# Side-chain changes in a minibinder against a Solirubrobacter sulfurtransferase

The target was a rhodanese-related sulfurtransferase from Solirubrobacter, and the binder was a 63-residue miniprotein.

Target sequence: MTNYFAERLLHETDAADVAEALPAPPFTLVDSRSERAFDDAHLPGAICLRRVGIDALPDGPLVVYCWGPGCNGAVKACARLVAAGRTDVKEMLGGFEYWVREGFSVEGEQAHRHQPDLSGLVCDIAVA

Starting binder: SEREFYEFLRELYERFRKYFKSERDFYRFLYDMGEDFVEDLRENGTGPRALIRFIEYQVRLRR

Structure prediction before any mutation:
Amino acid sequence: MTNYFAERLLHETDAADVAEALPAPPFTLVDSRSERAFDDAHLPGAICLRRVGIDALPDGPLVVYCWGPGCNGAVKACARLVAAGRTDVKEMLGGFEYWVREGFSVEGEQAHRHQPDLSGLVCDIAVA
Amino acid sequence: SEREFYEFLRELYERFRKYFKSERDFYRFLYDMGEDFVEDLRENGTGPRALIRFIEYQVRLRR
Repeated sequence: MTNYFAERLLHETDAADVAEALPAPPFTLVDSRSERAFDDAHLPGAICLRRVGIDALPDGPLVVYCWGPGCNGAVKACARLVAAGRTDVKEMLGGFEYWVREGFSVEGEQAHRHQPDLSGLVCDIAVA
Repeated sequence: SEREFYEFLRELYERFRKYFKSERDFYRFLYDMGEDFVEDLRENGTGPRALIRFIEYQVRLRR
């Protein structure tokens, strides 16, 4: 309880763990990004938080994601969920960007554009 | 500062202008798709490299 970093381990997960749990995970995937980002492409079975609102989320464990490193949207959403009384909330580290980079599938209107071989995402080489 | 923020966004538009129909289209894109990055930068001055990385990812999809 007194170790912040130990607490972080209880509240974080990663893309590989999430992908291994699909298609029937024991948690609800929560996309904290904009509605347009969600409609473009999102993790399989994810719920768009900004569209449905906190009160519409199913009971049980929540795993929240945003775009990826440098985006604090997932952490902000997690904080709001905990403040609203949710007790089992985790952030999926690396977010949507890392998920696609690992080659895991996505759903959405433009899902086909987010190919596994897009591992050449600008952040994997050009980030300086 | 707020002036530096708007100057930065304008510089980003000039850098990526060939992928957008207009300056208005670029700002609409930023707020529709990348609001989290824009908000963090405006409010906290954090994440300019993350915003650029985000834009670069997105422009590759706009073919």

The target's site centred on the loop from Cys66 to Cys71, which includes Trp67. Around it lay Arg36, Arg50, Asn72 and Lys76, met by the binder's second helix, and Glu97, Arg113 and His114, met by its third.

Every structure and binding outcome here was predicted by computation, not measured. Each trial changed the parent sequence, meaning the best design up to that point, and was compared with it.

## Trial 1: R53I, E56L and R60M

With R53I, E56L and R60M, predicted affinity was lower. The binder's Arg53 had formed a salt bridge with the target's Glu97 and a hydrogen bond to the backbone of Pro69, while Glu56 and Arg60 contributed little contact. Isoleucine can make neither bond, a plausible cause, but the variant could not be placed reliably and the changes were not separated. The parent stayed.

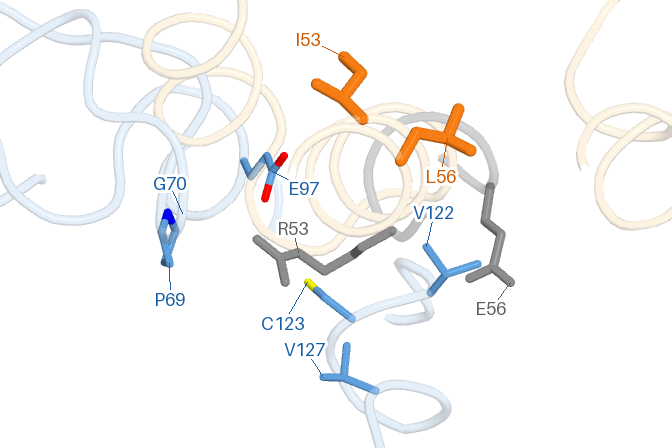
R53I and E56L overlaid on the parent's pose near target Pro69, Gly70 and Glu97, with old side chains gray, new ones orange and target residues blue. The close-ups each come from a single predicted structure, whose polar contacts are dashed; a bond that most other predictions lack is treated as absent in the text.

## Trial 2: K21E, M33L and L61V

K21E, M33L and L61V together weakened predicted binding and were dropped. The binder's Met33 had rested against the target's Arg36, Ala37 and Trp67, and Leu61 against Arg113. Lys21 sat in a loop with no lasting target contact. Either hydrophobic swap could have disturbed the fit, but no dependable pose emerged to tell them apart.

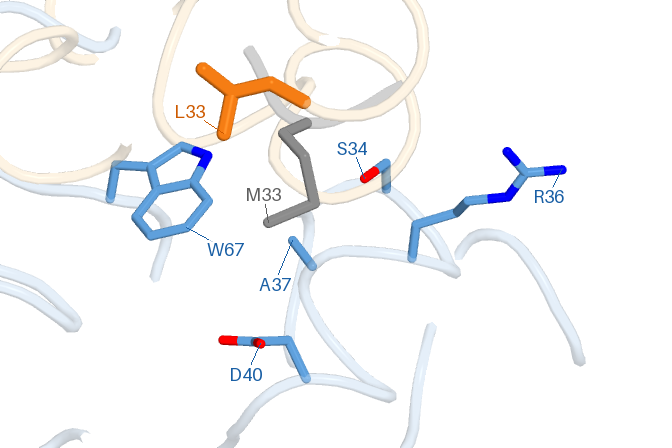
M33L overlaid on the parent's pose beside target Arg36, Ala37 and Trp67.

## Trial 3: R49Q

R49Q left predicted affinity about the same, and the parent was retained. Arg49, in the binder's third helix, had no consistent partner on the target, so its charge probably mattered little. The variant's binding position was uncertain, however.

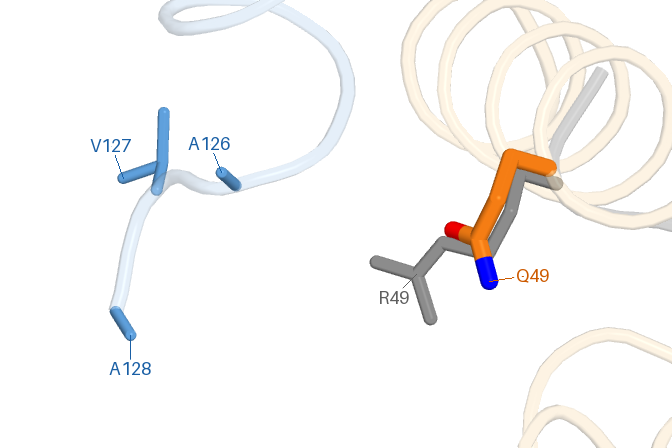
R49Q with target Ala126, Val127 and Ala128.

## Trial 4: M33F, E56P and Y57F

Predicted binding was weaker for M33F, E56P and Y57F, which were discarded. Phenylalanine replaced the binder's flexible Met33 with a rigid ring and removed the hydroxyl of Tyr57, which had hydrogen-bonded to the target's His114. Proline at 56 may also have distorted the third helix. With no reliable model of the complex, any of these could have been responsible.

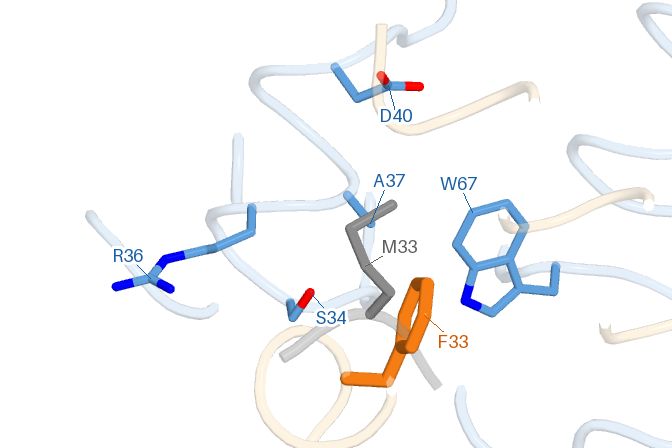
M33F overlaid on the parent's pose near target Arg36, Ala37 and Trp67.

## Trial 5: M33V

M33V alone lowered predicted affinity, so the parent stood. The binder's methionine had spanned the target's Arg36, Ala37 and Trp67. Valine is short and branches next to the backbone, so it probably could not cover that surface, although its pose was too uncertain to confirm this.

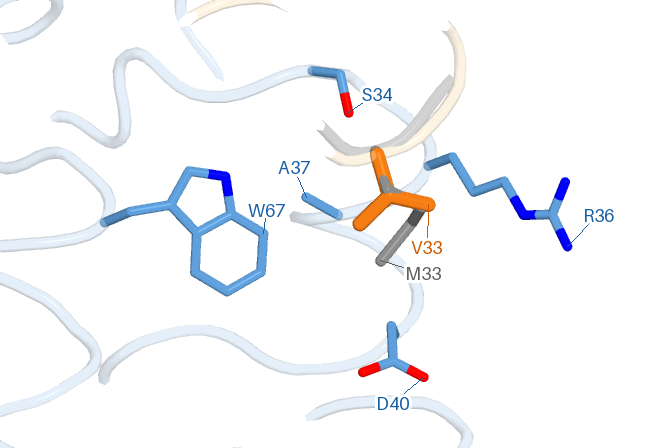
M33V among target Ser34, Arg36, Ala37, Asp40 and Trp67.

## Trial 6: D32V

D32V made little difference to predicted binding and was not adopted. The binder's Asp32 had a salt bridge with the target's Arg36 and a backbone hydrogen bond to Ser34. Valine cannot pair with a charge, which suggested the bridge was dispensable, with the caveat that this variant's placement was doubtful.

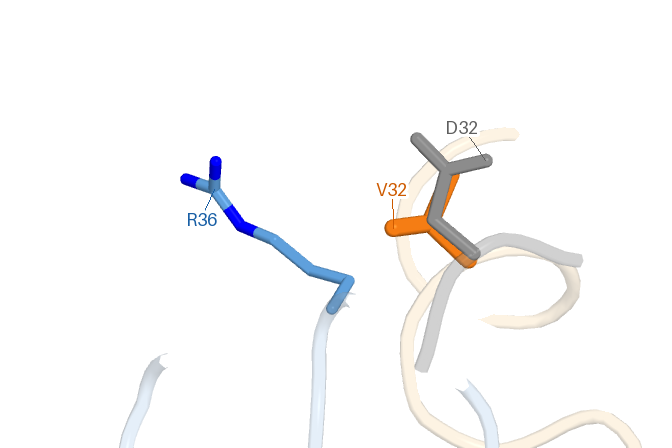
D32V beside target Arg36.

## Trial 7: L61V

Predicted affinity was higher with L61V, and this variant became the parent. Near the end of the binder's third helix, Leu61 had touched the target's Arg113 and made a backbone hydrogen bond to it. Valine lost that bond but lay against both Arg113 and His114, while the binder's Arg60 gained a hydrogen bond to the backbone of Gln115. The smaller side chain may have let the helix end settle closer. The result also pointed to the other changes as the cause of trial 2's loss.

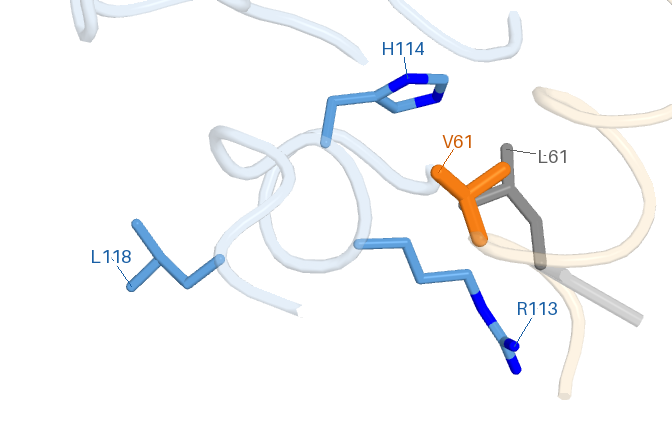
L61V with target Arg113, His114 and Leu118.

## Trial 8: F37M, D40L and Q58M

F37M, D40L and Q58M gave much weaker predicted binding and were rejected. The binder's Phe37 had covered the target's Trp67, Gly70 and Cys71, Asp40 had hydrogen-bonded to Asn72, and Gln58 had only grazed Trp67. Losing a flat ring and a polar partner at the central loop could explain the drop, but there was no trustworthy pose to check.

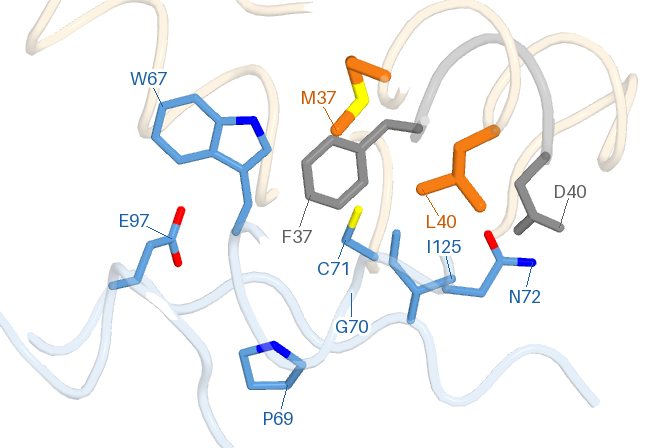
F37M and D40L around target Trp67, Gly70, Cys71 and Asn72.

## Trial 9: D32Q

With D32Q, predicted affinity was essentially unchanged, and the parent remained. The binder's glutamine kept the backbone hydrogen bond to the target's Ser34 and still leaned on Arg36, but lost the salt bridge. As with valine, removing the charge seemed to cost little.

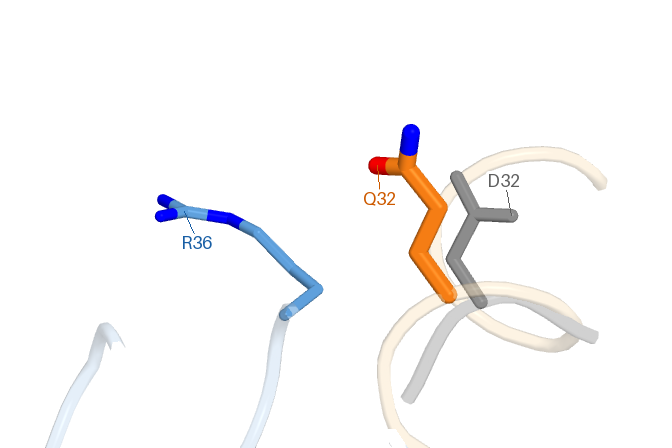
D32Q next to target Arg36.

## Trial 10: E43L and Y57E

E43L with Y57E sharply lowered predicted affinity, and neither was kept. The binder's Glu43 had only brushed the target's Lys76, whereas Tyr57 had packed against Phe96 and His114 and hydrogen-bonded to the latter. Replacing that ring with an acid near the target's Glu97 was the likelier cause, though the pair was not separated and its pose was unresolved.

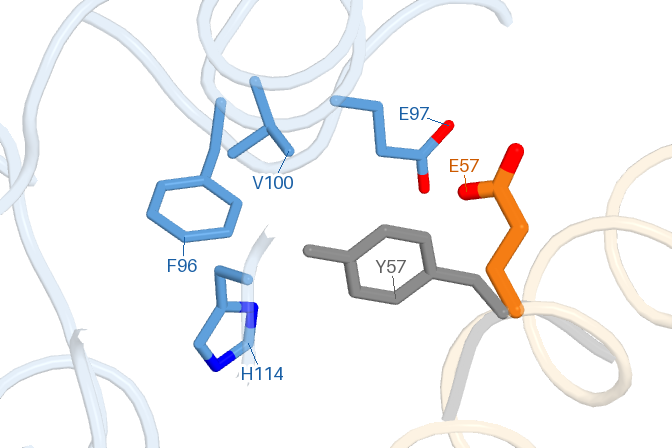
Y57E overlaid on the parent's pose near target Phe96, Glu97, Val100 and His114.

## Trial 11: D32E

D32E left predicted binding level with the parent's and was not carried forward. The binder's longer acid preserved the contacts with the target's Ser34 and Arg36, including the salt bridge. Position 32 thus appeared tolerant, perhaps because its hydrogen bond came from the backbone.

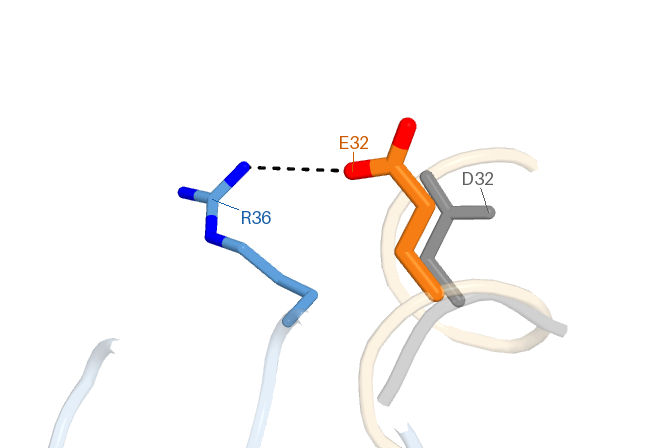
D32E alongside target Arg36.

## Trial 12: M33L

Predicted binding was far weaker with M33L alone, so the parent was unchanged. Leucine is about as large as methionine, but its forked end may not have fitted the binder's position 33 among the target's Arg36, Ala37 and Trp67. No convincing pose was found. Together with the valine result, this suggested that hydrophobicity alone was not enough here.

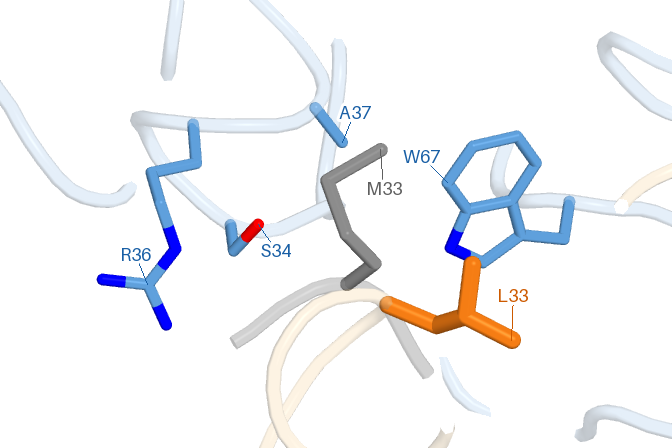
M33L with target Ser34, Arg36, Ala37 and Trp67.

## Trial 13: Q58M

Q58M raised predicted affinity and joined the parent sequence. Where the binder's Gln58 had scarcely reached the target's Trp67, methionine packed against it. A flexible, nonpolar side chain probably suited the tryptophan ring better than an amide did. This made the changes at 37 and 40 the likely source of trial 8's loss.

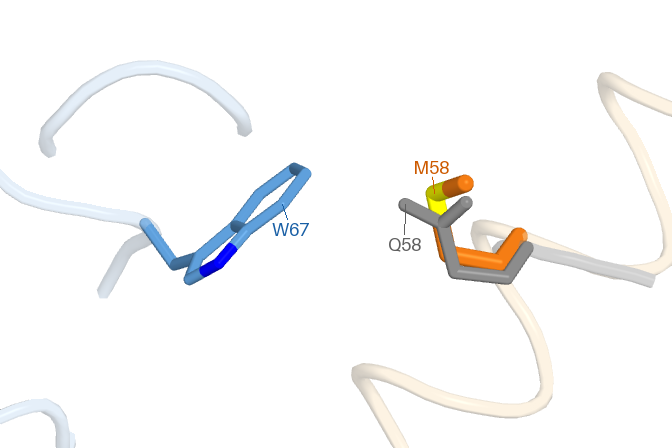
Q58M beside target Trp67.

## Trial 14: M33Y and E35D

Predicted binding was stronger with M33Y and E35D, and both were carried forward. Like Met33, the binder's Tyr33 lay against the target's Arg36, Ala37 and Asp40 and made a backbone hydrogen bond to Trp67. It gave up packing on Trp67 but added a hydrogen bond to Arg36. The binder's Asp35 kept the salt bridge to the target's Arg50 with a shorter side chain.

A flat ring with a polar tip may suit this partly charged patch better than branched aliphatic groups, but neither change was tested alone.

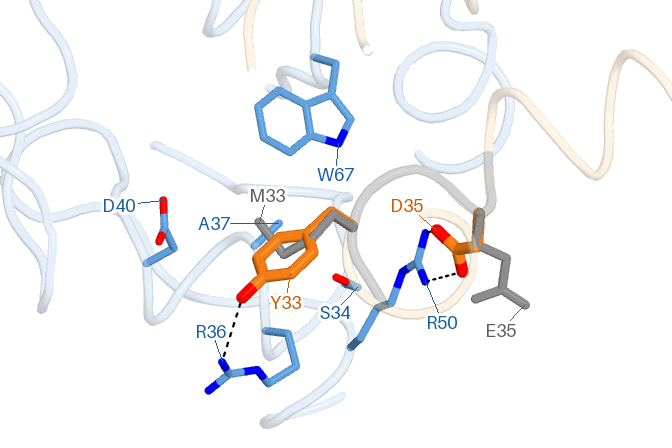
M33Y and E35D near target Arg36, Ala37, Asp40, Arg50 and Trp67.

## Trial 15: E39A, D40N and P48K

E39A, D40N and P48K produced higher predicted affinity and defined a new parent. The binder's Asn40 kept the hydrogen bond and packing that aspartate had made with the target's Asn72. Positions 39 and 48 had no persistent target contact before or after. Elsewhere, the binder's Phe37 picked up packing on Gly70, and Glu43 formed a salt bridge with Lys76. A small shift of the second helix might account for this, but the contacts did not show which change mattered.

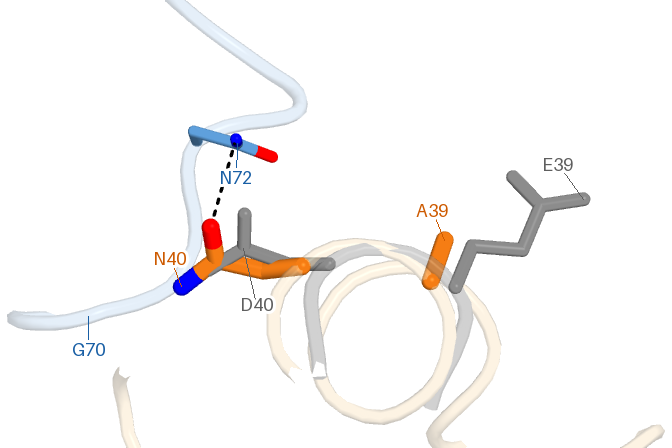
D40N and E39A with target Gly70 and Asn72.

## Trial 16: D35E and E43Q

Predicted affinity was lower after D35E and E43Q, so both were set aside. The binder's Glu35 still paired with the target's Arg50, but neutral Gln43 lost the bridge to Lys76. The binder's Asp36 took up Lys76 while losing contact with Cys66, and Tyr33 gained packing on Trp67. These rearrangements apparently did not compensate, though the cost could have come from either change.

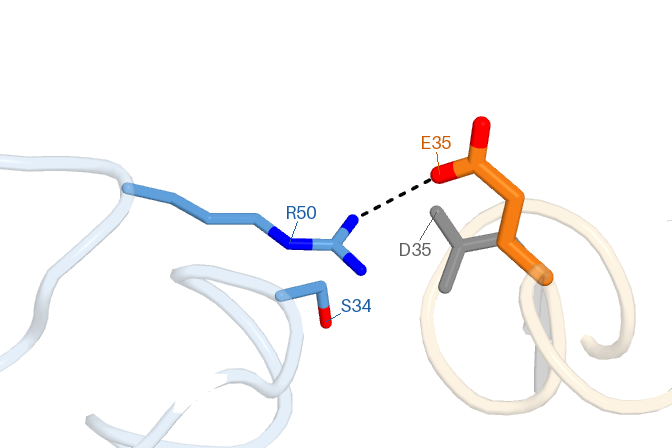
D35E with target Ser34 and Arg50.

## Trial 17: F37I and A50Y

F37I and A50Y made predicted binding much weaker and were not retained. The binder's Phe37 and Ala50 had both sat against the target's Gly70, with Phe37 also covering Trp67 and Cys71. Glycine allows a close approach, so tyrosine may have crowded the loop while isoleucine covered less of it. Both ideas remained tentative without a credible pose.

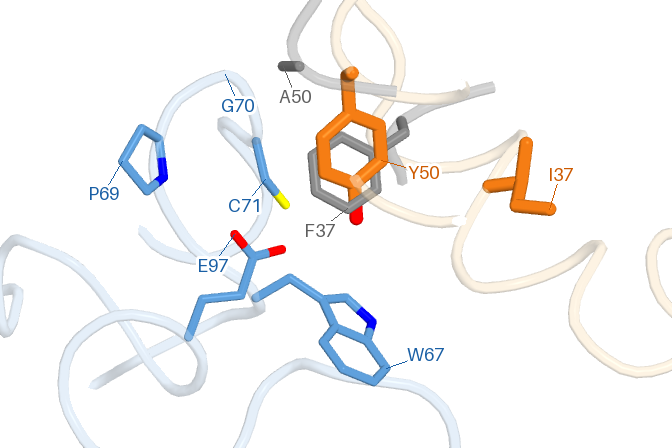
A50Y and F37I around target Trp67, Pro69, Gly70 and Cys71.

## Trial 18: Y57N

Y57N caused a large fall in predicted affinity, leaving the parent in place. The binder's tyrosine had packed against the target's Phe96, Val100 and His114 and hydrogen-bonded to His114. Asparagine made only glancing contact with Glu97. The binder's Ala50 also lost Gly70 and Arg60 lost Asp117, suggesting that the ring helped seat the whole third helix.

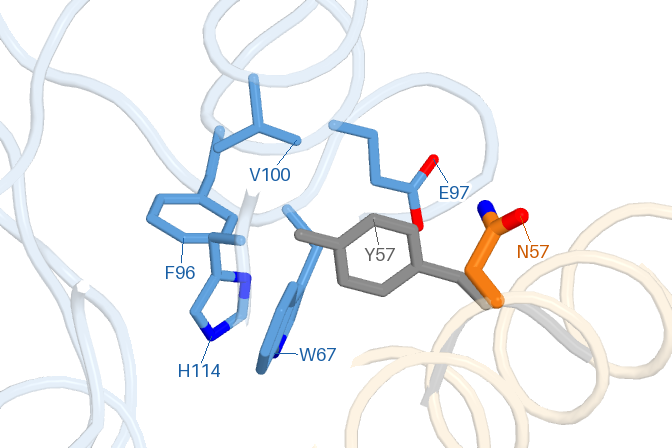
Y57N with target Trp67, Phe96, Glu97, Val100 and His114.

## Trial 19: N40D and M58P

With N40D and M58P, predicted binding was far weaker, and both were rejected. The binder's Asn40 had bonded to the target's Asn72, and Met58 had packed against Trp67. Earlier parents had carried Asp40, so proline was the stronger suspect, since it removes the long side chain and disrupts helical hydrogen bonding. The variant could not be positioned with confidence.

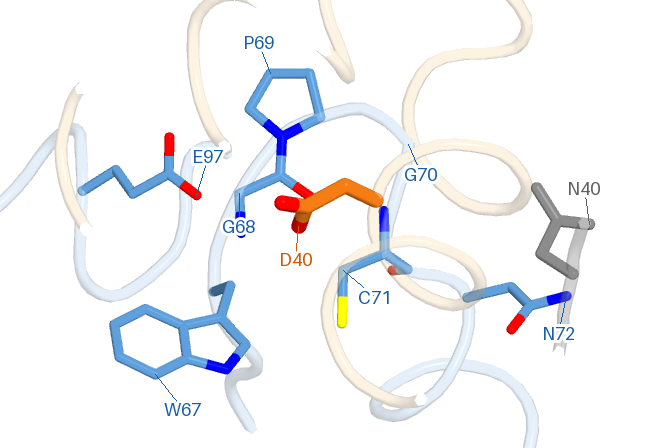
N40D overlaid on the parent's pose near target Gly70, Cys71 and Asn72.

## The final design

The best design came from trial 15 and carried M33Y, E35D, E39A, D40N, P48K, Q58M and L61V. Its predicted binding was far stronger than the starting binder's, and its interface was modelled with confidence.

Final binder: SEREFYEFLRELYERFRKYFKSERDFYRFLYDYGDDFVANLRENGTGKRALIRFIEYMVRVRR

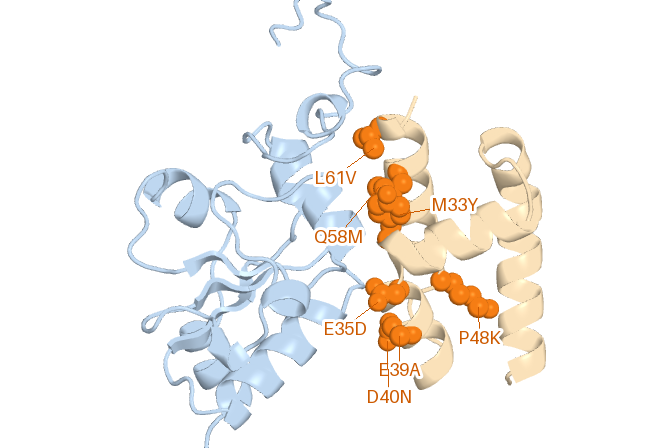
The whole final complex, with the target pale blue, the binder pale orange and side chains that differ from the start as orange spheres.

## What this target wants from a binder

The predictions favored nonpolar cover for the target's Trp67 loop, supplied by the binder's Phe37, Phe54 and Met58, with a small Ala50 against Gly70. They also favored tyrosine at binder position 57, facing the target's Phe96, Val100 and His114, and valine over leucine at 61, beside Arg113. At 33, the preferred design had tyrosine against Arg36 and Ala37, although it arrived together with Asp35.

Around this core, the models favored complementary polar groups: binder acids at 35 and 36 for the target's Arg50, Glu43 for Lys76, Asn40 for Asn72, and Arg53 for Glu97 and the Pro69 backbone. Support for these was less direct, as none was changed alone. Binder position 32 tolerated varied side chains, and 49 may too.

The predictions argued most clearly against leucine or valine at 33 and a small polar residue in place of Tyr57. Combined changes also cautioned against removing the ring at 37, adding bulk at 50 or putting proline in the middle of the third helix.